# Side-chain changes in a minibinder against a gamma-butyrobetaine hydroxylase-like domain

The target is a bacterial gamma-butyrobetaine hydroxylase-like N-terminal domain-containing protein.

Target sequence: MASPIPVEINHRKEKGVVRVTWEDGHVGEYGCGYLRGYCPCALCQGHGAKIKFIEVPDAKLAEISAVGNYAIQFTWQDGHNTGIYTFDYLKSLCPCPECNRSKDR

Starting minibinder sequence: HREIKRAMRRMLAKGFRKQSRKEMLRFMRIVRRNRRLLRRLAPPSVARAFFRAHRRAFMAVLIGDGDSDELPPGAGEPLDAFERATRRILAYL

Here is the predicted structure of the unmutated complex.
């Protein structure tokens, strides 16, 4: 069981997206608001069992940092930086039509 | 076998710090495709050190800003270590 491995992560500031290219060739473009809304940290999600989308208006990304060998951390311009996005979690959030087509079925 | 050996020689000849970010990421993908071969041909301790250095360098280069092809700040020491480990493991290929 191989975890998904990104081969490149680029912040496309002009588009307000983070582009992730995966080892299997898949490419996901994640809107900054989408990523912020799915921040998995306890401050955002509380003690609930299920991760929910929580809208944060005008979310702008300041920095992306590597965490260990398995995750990344986003630092937002408002200073929020408590979310740790594992590569598994990022792949599970992929917004592309191909990934969402299987969810619709 | 010949692909990874040639790739290592090319990268070492130019120097890892002188590579573009895309060239380095491409090389790292070739390394991943050949991990079974490298583990088979090199002593376990040499292979372990190589893949540790590869992983550190990868995480240092993975994240980029826009379309820039420059190596990220702070990648220098991880790339120096990866270069040394690459030179060492190449001796077994």
């Amino acid at each position: 069981m191989a975890s998904p491995i990104p081969v490149e992560i680029n912040h496309r500031k002009e588009k307000g997206v983070v582009r992730v290219t995966w080892e299997d060739g898949h490419v996901g473009e994640y809107g900054c608001g989408y990523l912020r809304g799915y921040c998995p940290c306890a401050l955002c999600q509380g003690h609930g069992a299920k991760i929910k989308f929580i809208e944060v208006p005008d979310a702008k990304l300041a920095e992306i940092s590597a965490v260990g060998n398995y995750a990344i951390q986003f630092t937002w311009q408002d200073g929020h930086n408590t979310g740790i996005y594992t590569f598994d979690y990022l792949k599970s959030l992929c917004p592309c039509p191909e990934c969402n087509r299987s969810k619709d079925r | 076998h010949r692909e990874i050996k040639r790739a290592m020689r090319r990268m070492l000849a130019k120097g890892f710090r002188k590579q573009s970010r895309k060239e380095m990421l491409r090389f790292m993908r070739i390394v991943r495709r050949n991990r079974r071969l490298l583990r088979r041909l090199a002593p376990p301790s040499v292979a372990r050190a190589f893949f540790r250095a590869h992983r550190r360098a990868f995480m240092a280069v993975l994240i980029g800003d826009g379309d820039s092809d420059e190596l990220p700040p702070g990648a220098g020491e991880p790339l120096d270590a990866f270069e040394r480990a690459t030179r060492r493991i190449l001796a077994y290929l």

All structures and binding outcomes described here are computational predictions, not measurements.

## Binder contacts around target residues 6 to 12

The first design combines R32->K and L62->A. In the starting binder, which serves as the initial template, R32 in helix 2 forms a salt bridge with target E23. Loop residue L62 rests against target P6, V7, E8 and I9 and shares a backbone hydrogen bond with I9. Predicted affinity falls sharply, and no reliable bound arrangement emerges. Losing the leucine's broad nonpolar surface is a plausible cause, although the two changes cannot be separated.

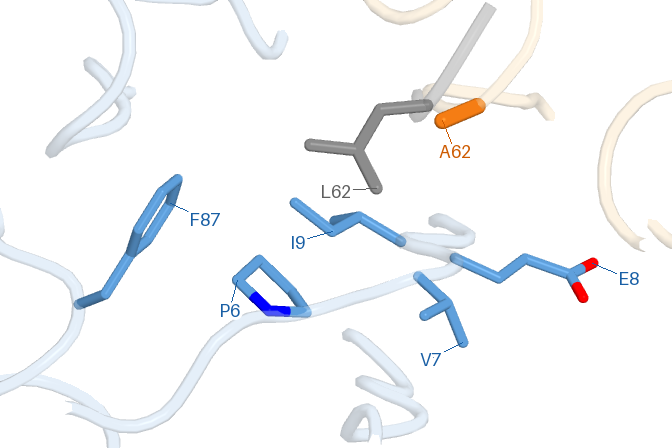
Binder L62->A beside target P6, V7, E8, I9 and F87, with the old side chain gray, the new one orange and target residues blue. Here and below, any dashes link polar atoms that lie close in one sampled model; the text goes by what most predictions agree on, which may be fewer bonds.

D67->G removes a loop carboxylate that pairs with target R12. The change is predicted to be tolerated, and the template stays as it is. Glycine makes no lasting contact with the target, which suggests that this salt bridge contributes little on balance.

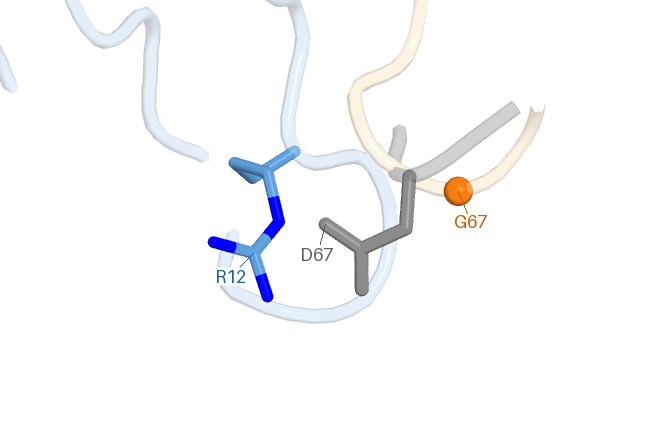
Binder D67->G and target R12.

R21->T replaces a helix 2 arginine that lies against target E8, forms a salt bridge with it, and hydrogen-bonds to target N10 and the backbone of I9. The predicted effect is strongly negative, and the binder can no longer be placed with confidence. Threonine is probably too short to reach these partners, and it lacks the complementary charge.

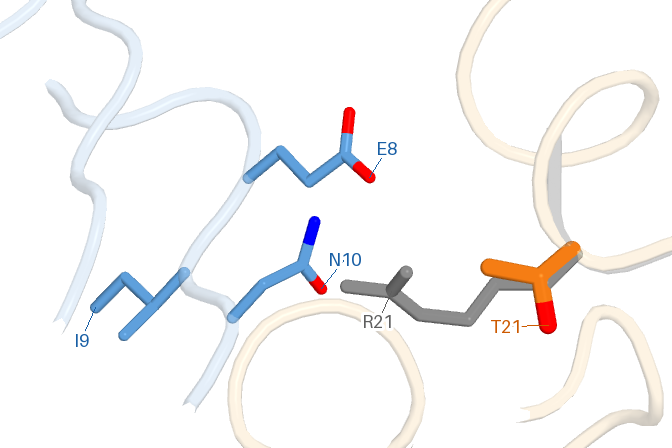
Binder R21->T laid onto the template's pose, with target E8, I9 and N10.

G64->V adds a side chain to the binder's strand, where glycine makes backbone hydrogen bonds with target I9 and H11. Predicted affinity is essentially unchanged, and the template keeps glycine. Valine preserves the pairing and touches target E8 and N10, but binder R21 loses its hydrogen bonds to I9 and N10, and binder K22 its salt bridge to E8. The gains and losses may cancel.

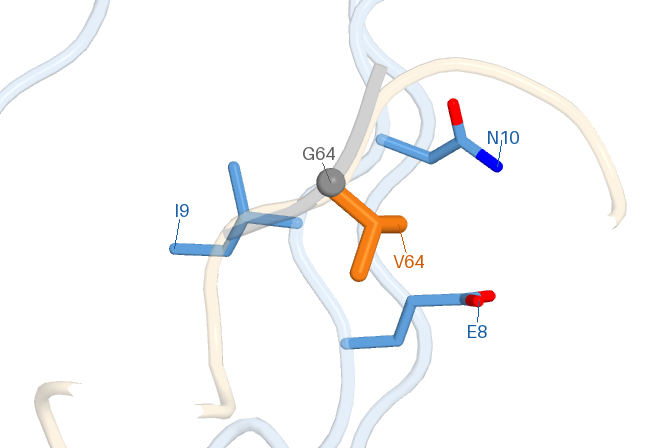
Binder G64->V next to target E8, I9 and N10.

L62->I exchanges the leucine covering target P6 through I9 for its isomer. The predicted effect is neutral, so leucine stays. Isoleucine retains the same partners and backbone bond, suggesting that a similarly sized hydrophobic group serves equally well. The salt bridge from binder K22 to target E8 again disappears without evident cost.

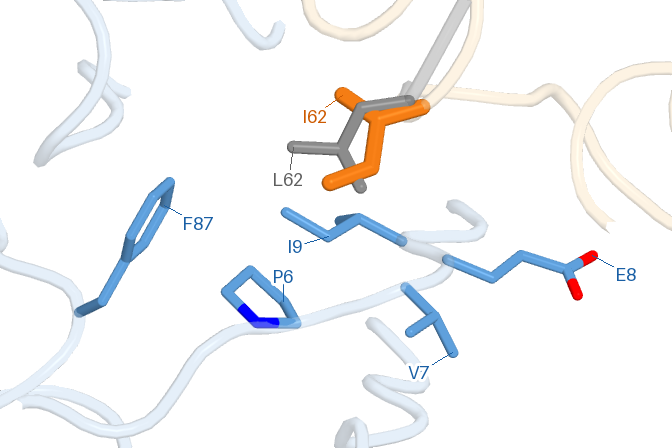
Binder L62->I with target P6, V7, E8, I9 and F87.

Next to it, I63->V shortens a strand residue that sits against target I64, S65 and A66. This is predicted to be tolerated, though it does not displace the template. Valine contacts target I9 and I64, apparently preserving enough nonpolar packing.

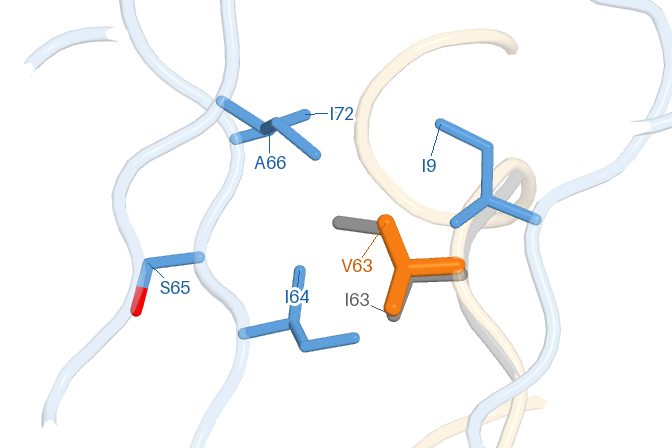
Binder I63->V among target I9, I64, S65, A66 and I72.

R21->M and K22->G together replace both binder residues that form salt bridges with target E8, the first of which also bonds to I9 and N10. The pair is computed to be highly unfavorable, leaving no dependable model of the complex. Methionine has length but cannot reproduce arginine's polar interactions, and glycine may additionally loosen the helix.

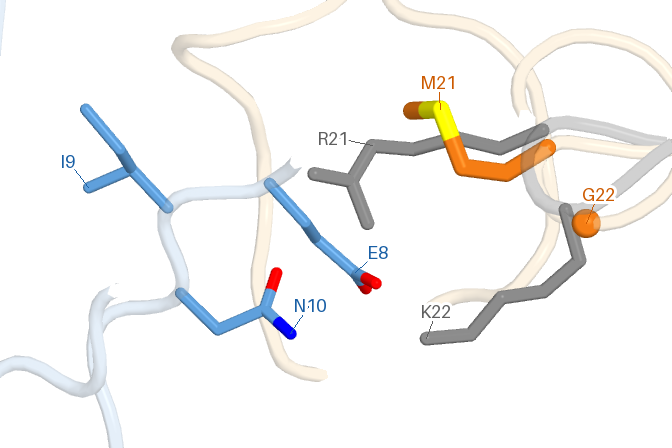
Binder R21->M and K22->G superimposed on the template's pose, with target E8, I9 and N10.

F58->Y adds a hydroxyl to a helix 3 ring that leans on target V7. Predicted affinity holds level, and the change is not carried forward. Tyrosine trades that contact for a hydrogen bond to the backbone of target P6, seemingly an even exchange.

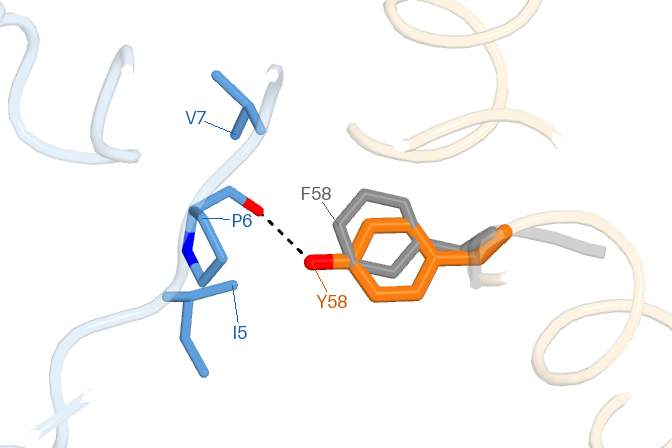
Binder F58->Y near target I5, P6 and V7.

Another design makes R21->V and K22->L, at the two basic positions that pair with target E8. Predicted affinity falls steeply, and the binder's placement is again uncertain. Threonine, methionine and valine at position 21 fare alike, whereas the K22 salt bridge can lapse harmlessly, so loss of the arginine is the likelier cause.

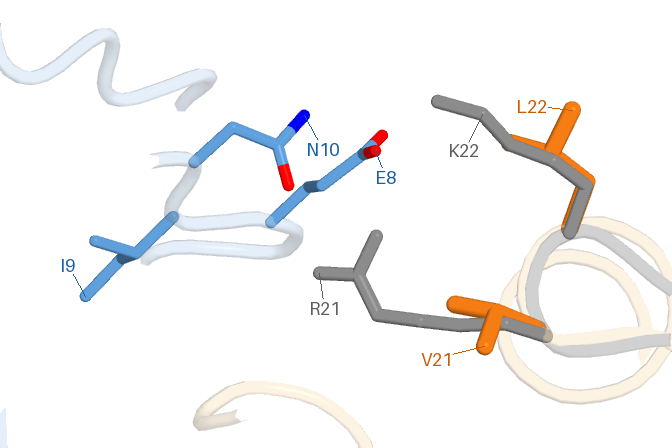
Binder R21->V and K22->L overlaid on the template's pose, with target E8, I9 and N10.

## The binder's strand and loops

D65->E lengthens an acidic strand residue that only grazes target N10 and H11. Predicted affinity rises, and this design becomes the template. Glutamate still makes only marginal contact, now also with target K13. Nearby, the backbone of binder G66 gains a hydrogen bond to target R12, while binder R21 loses its bond to N10. A small adjustment of the strand may be responsible, but the contacts do not settle the matter.

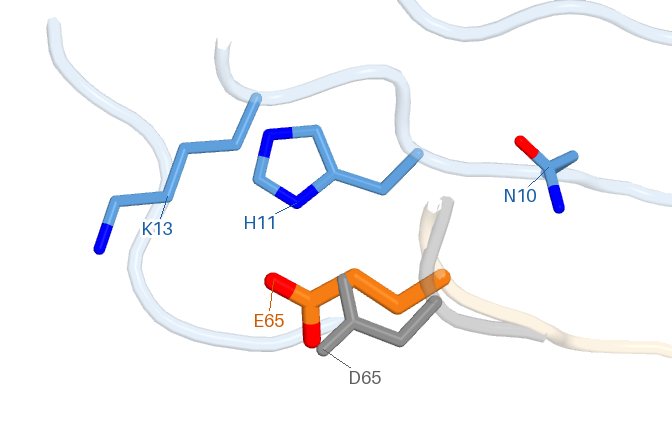
Binder D65->E alongside target N10, H11 and K13.

H1->P and K18->G alter two binder loop residues, neither of which has a persistent partner on the target. The combination is predicted to be advantageous, and both changes join E65 in the template. The new residues make no lasting contact either, so the interface does not explain the gain. An effect on the binder's own conformation is possible, and neither change can be credited alone.

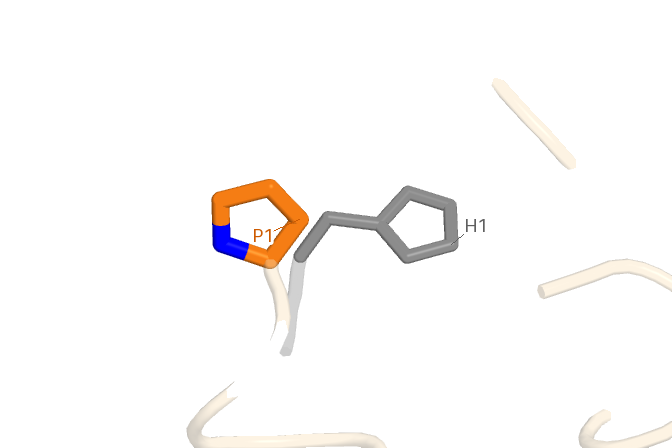
Binder H1->P, with no target residue near enough to be drawn.

I63->T and D67->N change the isoleucine lying against target I64, S65 and A66 and the aspartate paired with target R12. The design is predicted to be severely damaging. Threonine touches target I9 and I64, and asparagine has no stable partner. Binder G66 loses its backbone bonds to target N10 and R12, although binder R21 regains its bond to N10 and binder E65 engages H11. Since the salt bridge at 67 was dispensable earlier, suspicion falls on threonine, which resembles the tolerated valine in shape but brings a hydroxyl among nonpolar side chains. This remains an inference, because neither change is tested alone.

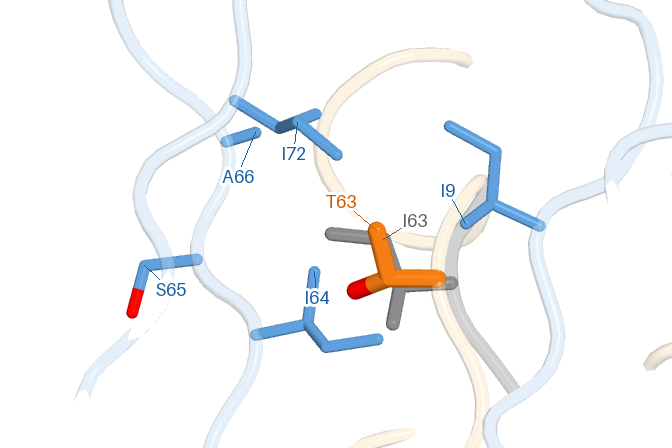
Binder I63->T with target I9, I64, S65, A66 and I72.

G64->Y places an aromatic ring on the strand residue whose backbone pairs with target I9 and H11. The predicted effect is negative, and glycine remains. Tyrosine keeps the pairing, lies across target E8, I9 and N10, and adds hydrogen bonds to E8 and N10. However, binder R21 no longer rests against E8, and binder L62 loses a contact with target F87. The ring may crowd its neighbors at a greater cost than the smaller valine does.

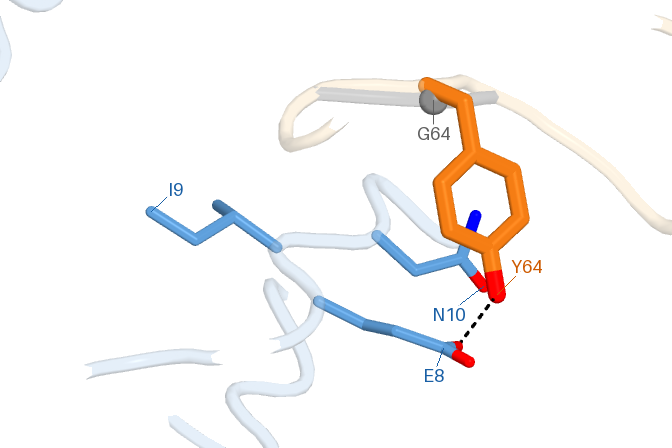
Binder G64->Y beside target E8, I9 and N10.

## Helices 2 and 3 and the loops flanking the strand

F58->S puts a small polar residue in place of the helix 3 phenylalanine, which in the current template only brushes target P6 and V7. The change is computed to be favorable and enters the template. Serine itself makes no sustained contact, but the surrounding interface adjusts: binder R21 recovers its bond to target N10, R32 meets target V7, and R35 forms a salt bridge with target E23. Some packing is lost, between binder R21, M59 and L62 and target E8, A66 and F87, respectively. Removing the ring, which tyrosine retained, may let helix 2 settle more suitably against the target.

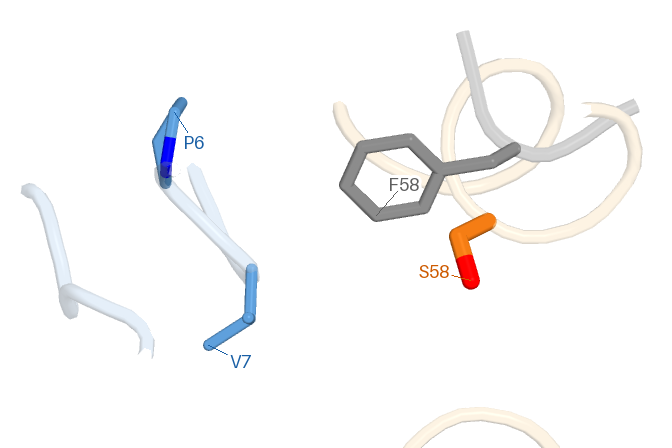
Binder F58->S near target P6 and V7.

R55->F replaces a helix 3 arginine that now has only a glancing contact with target N69. Predicted affinity falls a long way. Phenylalanine lies against target P6, V7, I9, I72 and F87, and the binder docks differently. The new hydrophobic group probably competes for the patch that binder L62 normally covers, drawing the complex into a poorer arrangement.

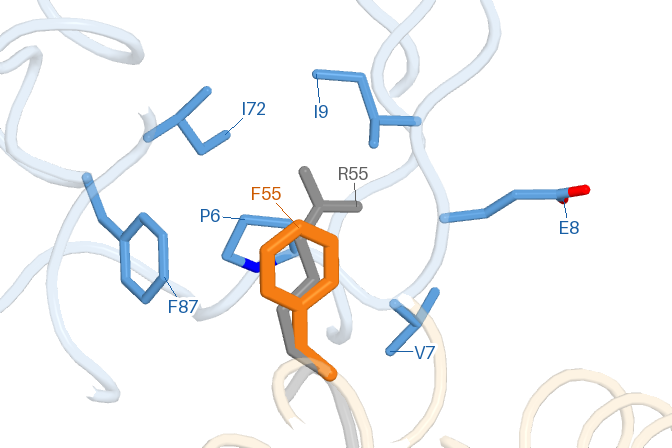
Binder R55->F with the old binder laid onto the new pose, showing target P6, V7, E8, I9, I72 and F87.

R29->A trims a helix 2 arginine that has no regular contact with the target. The change is predicted to be tolerated, and the template is unaltered. Alanine likewise has no target partner, and its preference for helices presumably leaves the fold intact.

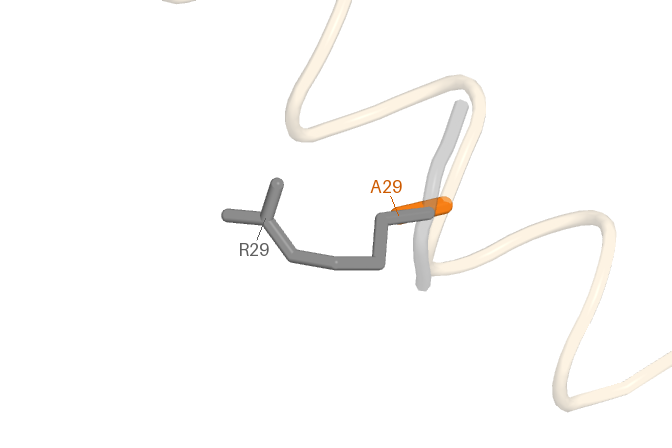
Binder R29->A, with no target residue close enough to show.

G66->N gives a side chain to the loop glycine whose backbone bonds to target H11 and R12. Predicted affinity stays about the same, so glycine is retained. Asparagine keeps the H11 pairing and bonds to the backbone of target K13, but the R12 bond disappears and binder E65 loses its hold on H11. The new interaction appears merely to offset those it displaces.

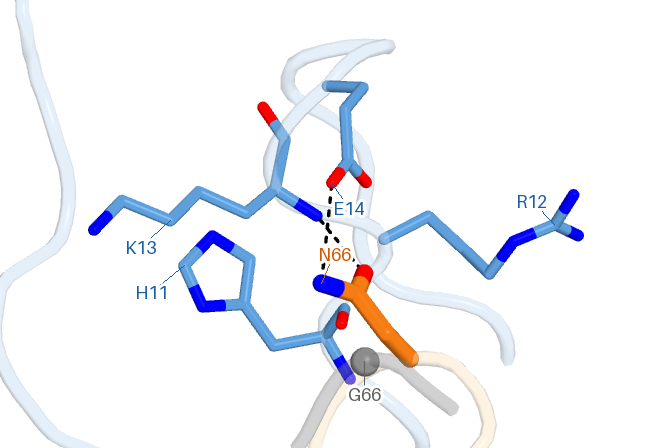
Binder G66->N with target H11, R12, K13 and E14.

R35->T and L62->K change the helix 2 arginine paired with target E23 and the leucine spanning target P6 through I9. Together they are computed to be strongly unfavorable. Threonine makes no lasting target contact. Lysine keeps the backbone bond with target I9, touches P6 and bonds to its backbone, but gives up the packing against V7, E8 and I9. A charged group probably suits this largely nonpolar site poorly. That reading agrees with the alanine and isoleucine designs, although the lost salt bridge may also contribute.

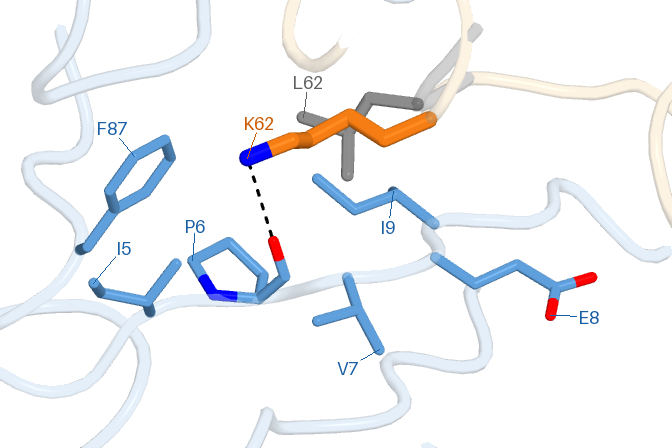
Binder L62->K among target I5, P6, V7, E8, I9 and F87.

R32->W substitutes a bulky aromatic group for the helix 2 arginine lying against target V7 and E23. The change is predicted to be damaging and is not kept. Tryptophan contacts target P4, E23 and D24, and binder G66 gains a backbone bond to target N10. Meanwhile, binder R35 loses its salt bridge to E23, and binder R21 and E65 lose their hydrogen bonds to N10 and H11. The ring may shift the binder, and it removes a positive charge beside an acidic patch.

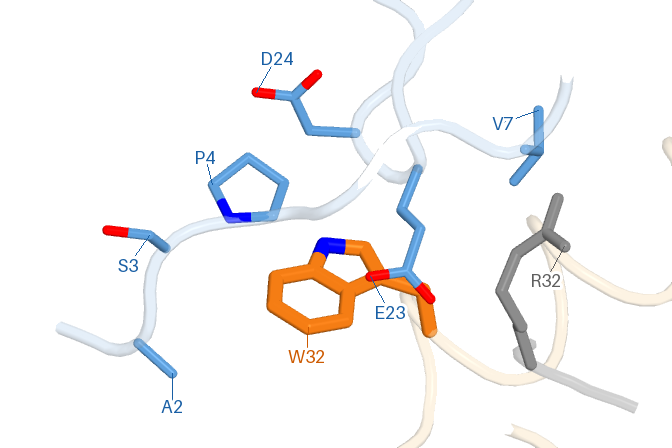
Binder R32->W with target A2, S3, P4, V7, E23 and D24.

## The interface as a whole

The best design is the template established by F58->S, which also carries D65->E, H1->P and K18->G. Its predicted affinity is far above that of the starting binder, and its interface is modelled with confidence.

Final minibinder sequence: PREIKRAMRRMLAKGFRGQSRKEMLRFMRIVRRNRRLLRRLAPPSVARAFFRAHRRASMAVLIGEGDSDELPPGAGEPLDAFERATRRILAYL

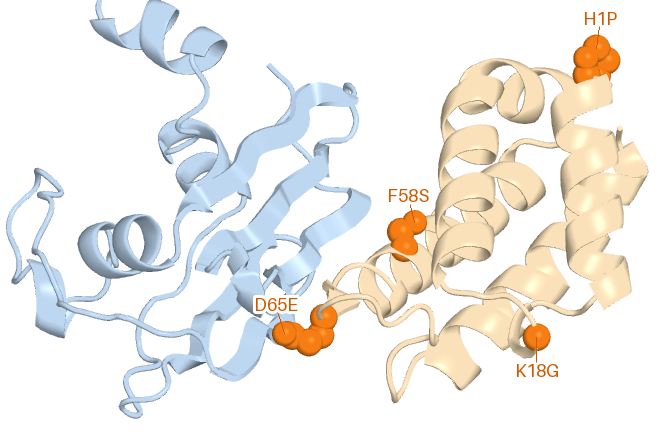
The whole final complex, with the target pale blue, the binder pale orange and the side chains that differ from the start as orange spheres.

The predictions favor a binder that pairs its backbone at positions 62, 64 and 66 with target I9 and H11, and that supplies an arginine at 21 to engage target E8 and N10. They also favor aliphatic side chains at the start of the strand: leucine or isoleucine at 62 over target P6 through I9, and isoleucine or valine at 63 against target I64. Glutamate is preferred to aspartate at binder position 65, beside target H11, and a small serine to an aromatic ring at 58. Binder arginines at 32 and 35 suit the surface around target E23, although the evidence for 35 is indirect. The salt bridges from binder K22 and D67 appear dispensable.

The predictions argue against uncharged replacements for R21 and against aromatic groups at binder positions 32, 55 and 64, whose added contacts come with disturbance elsewhere. With less certainty, because the changes come in pairs, they also disfavor a very small or charged residue at 62 and a polar one at 63.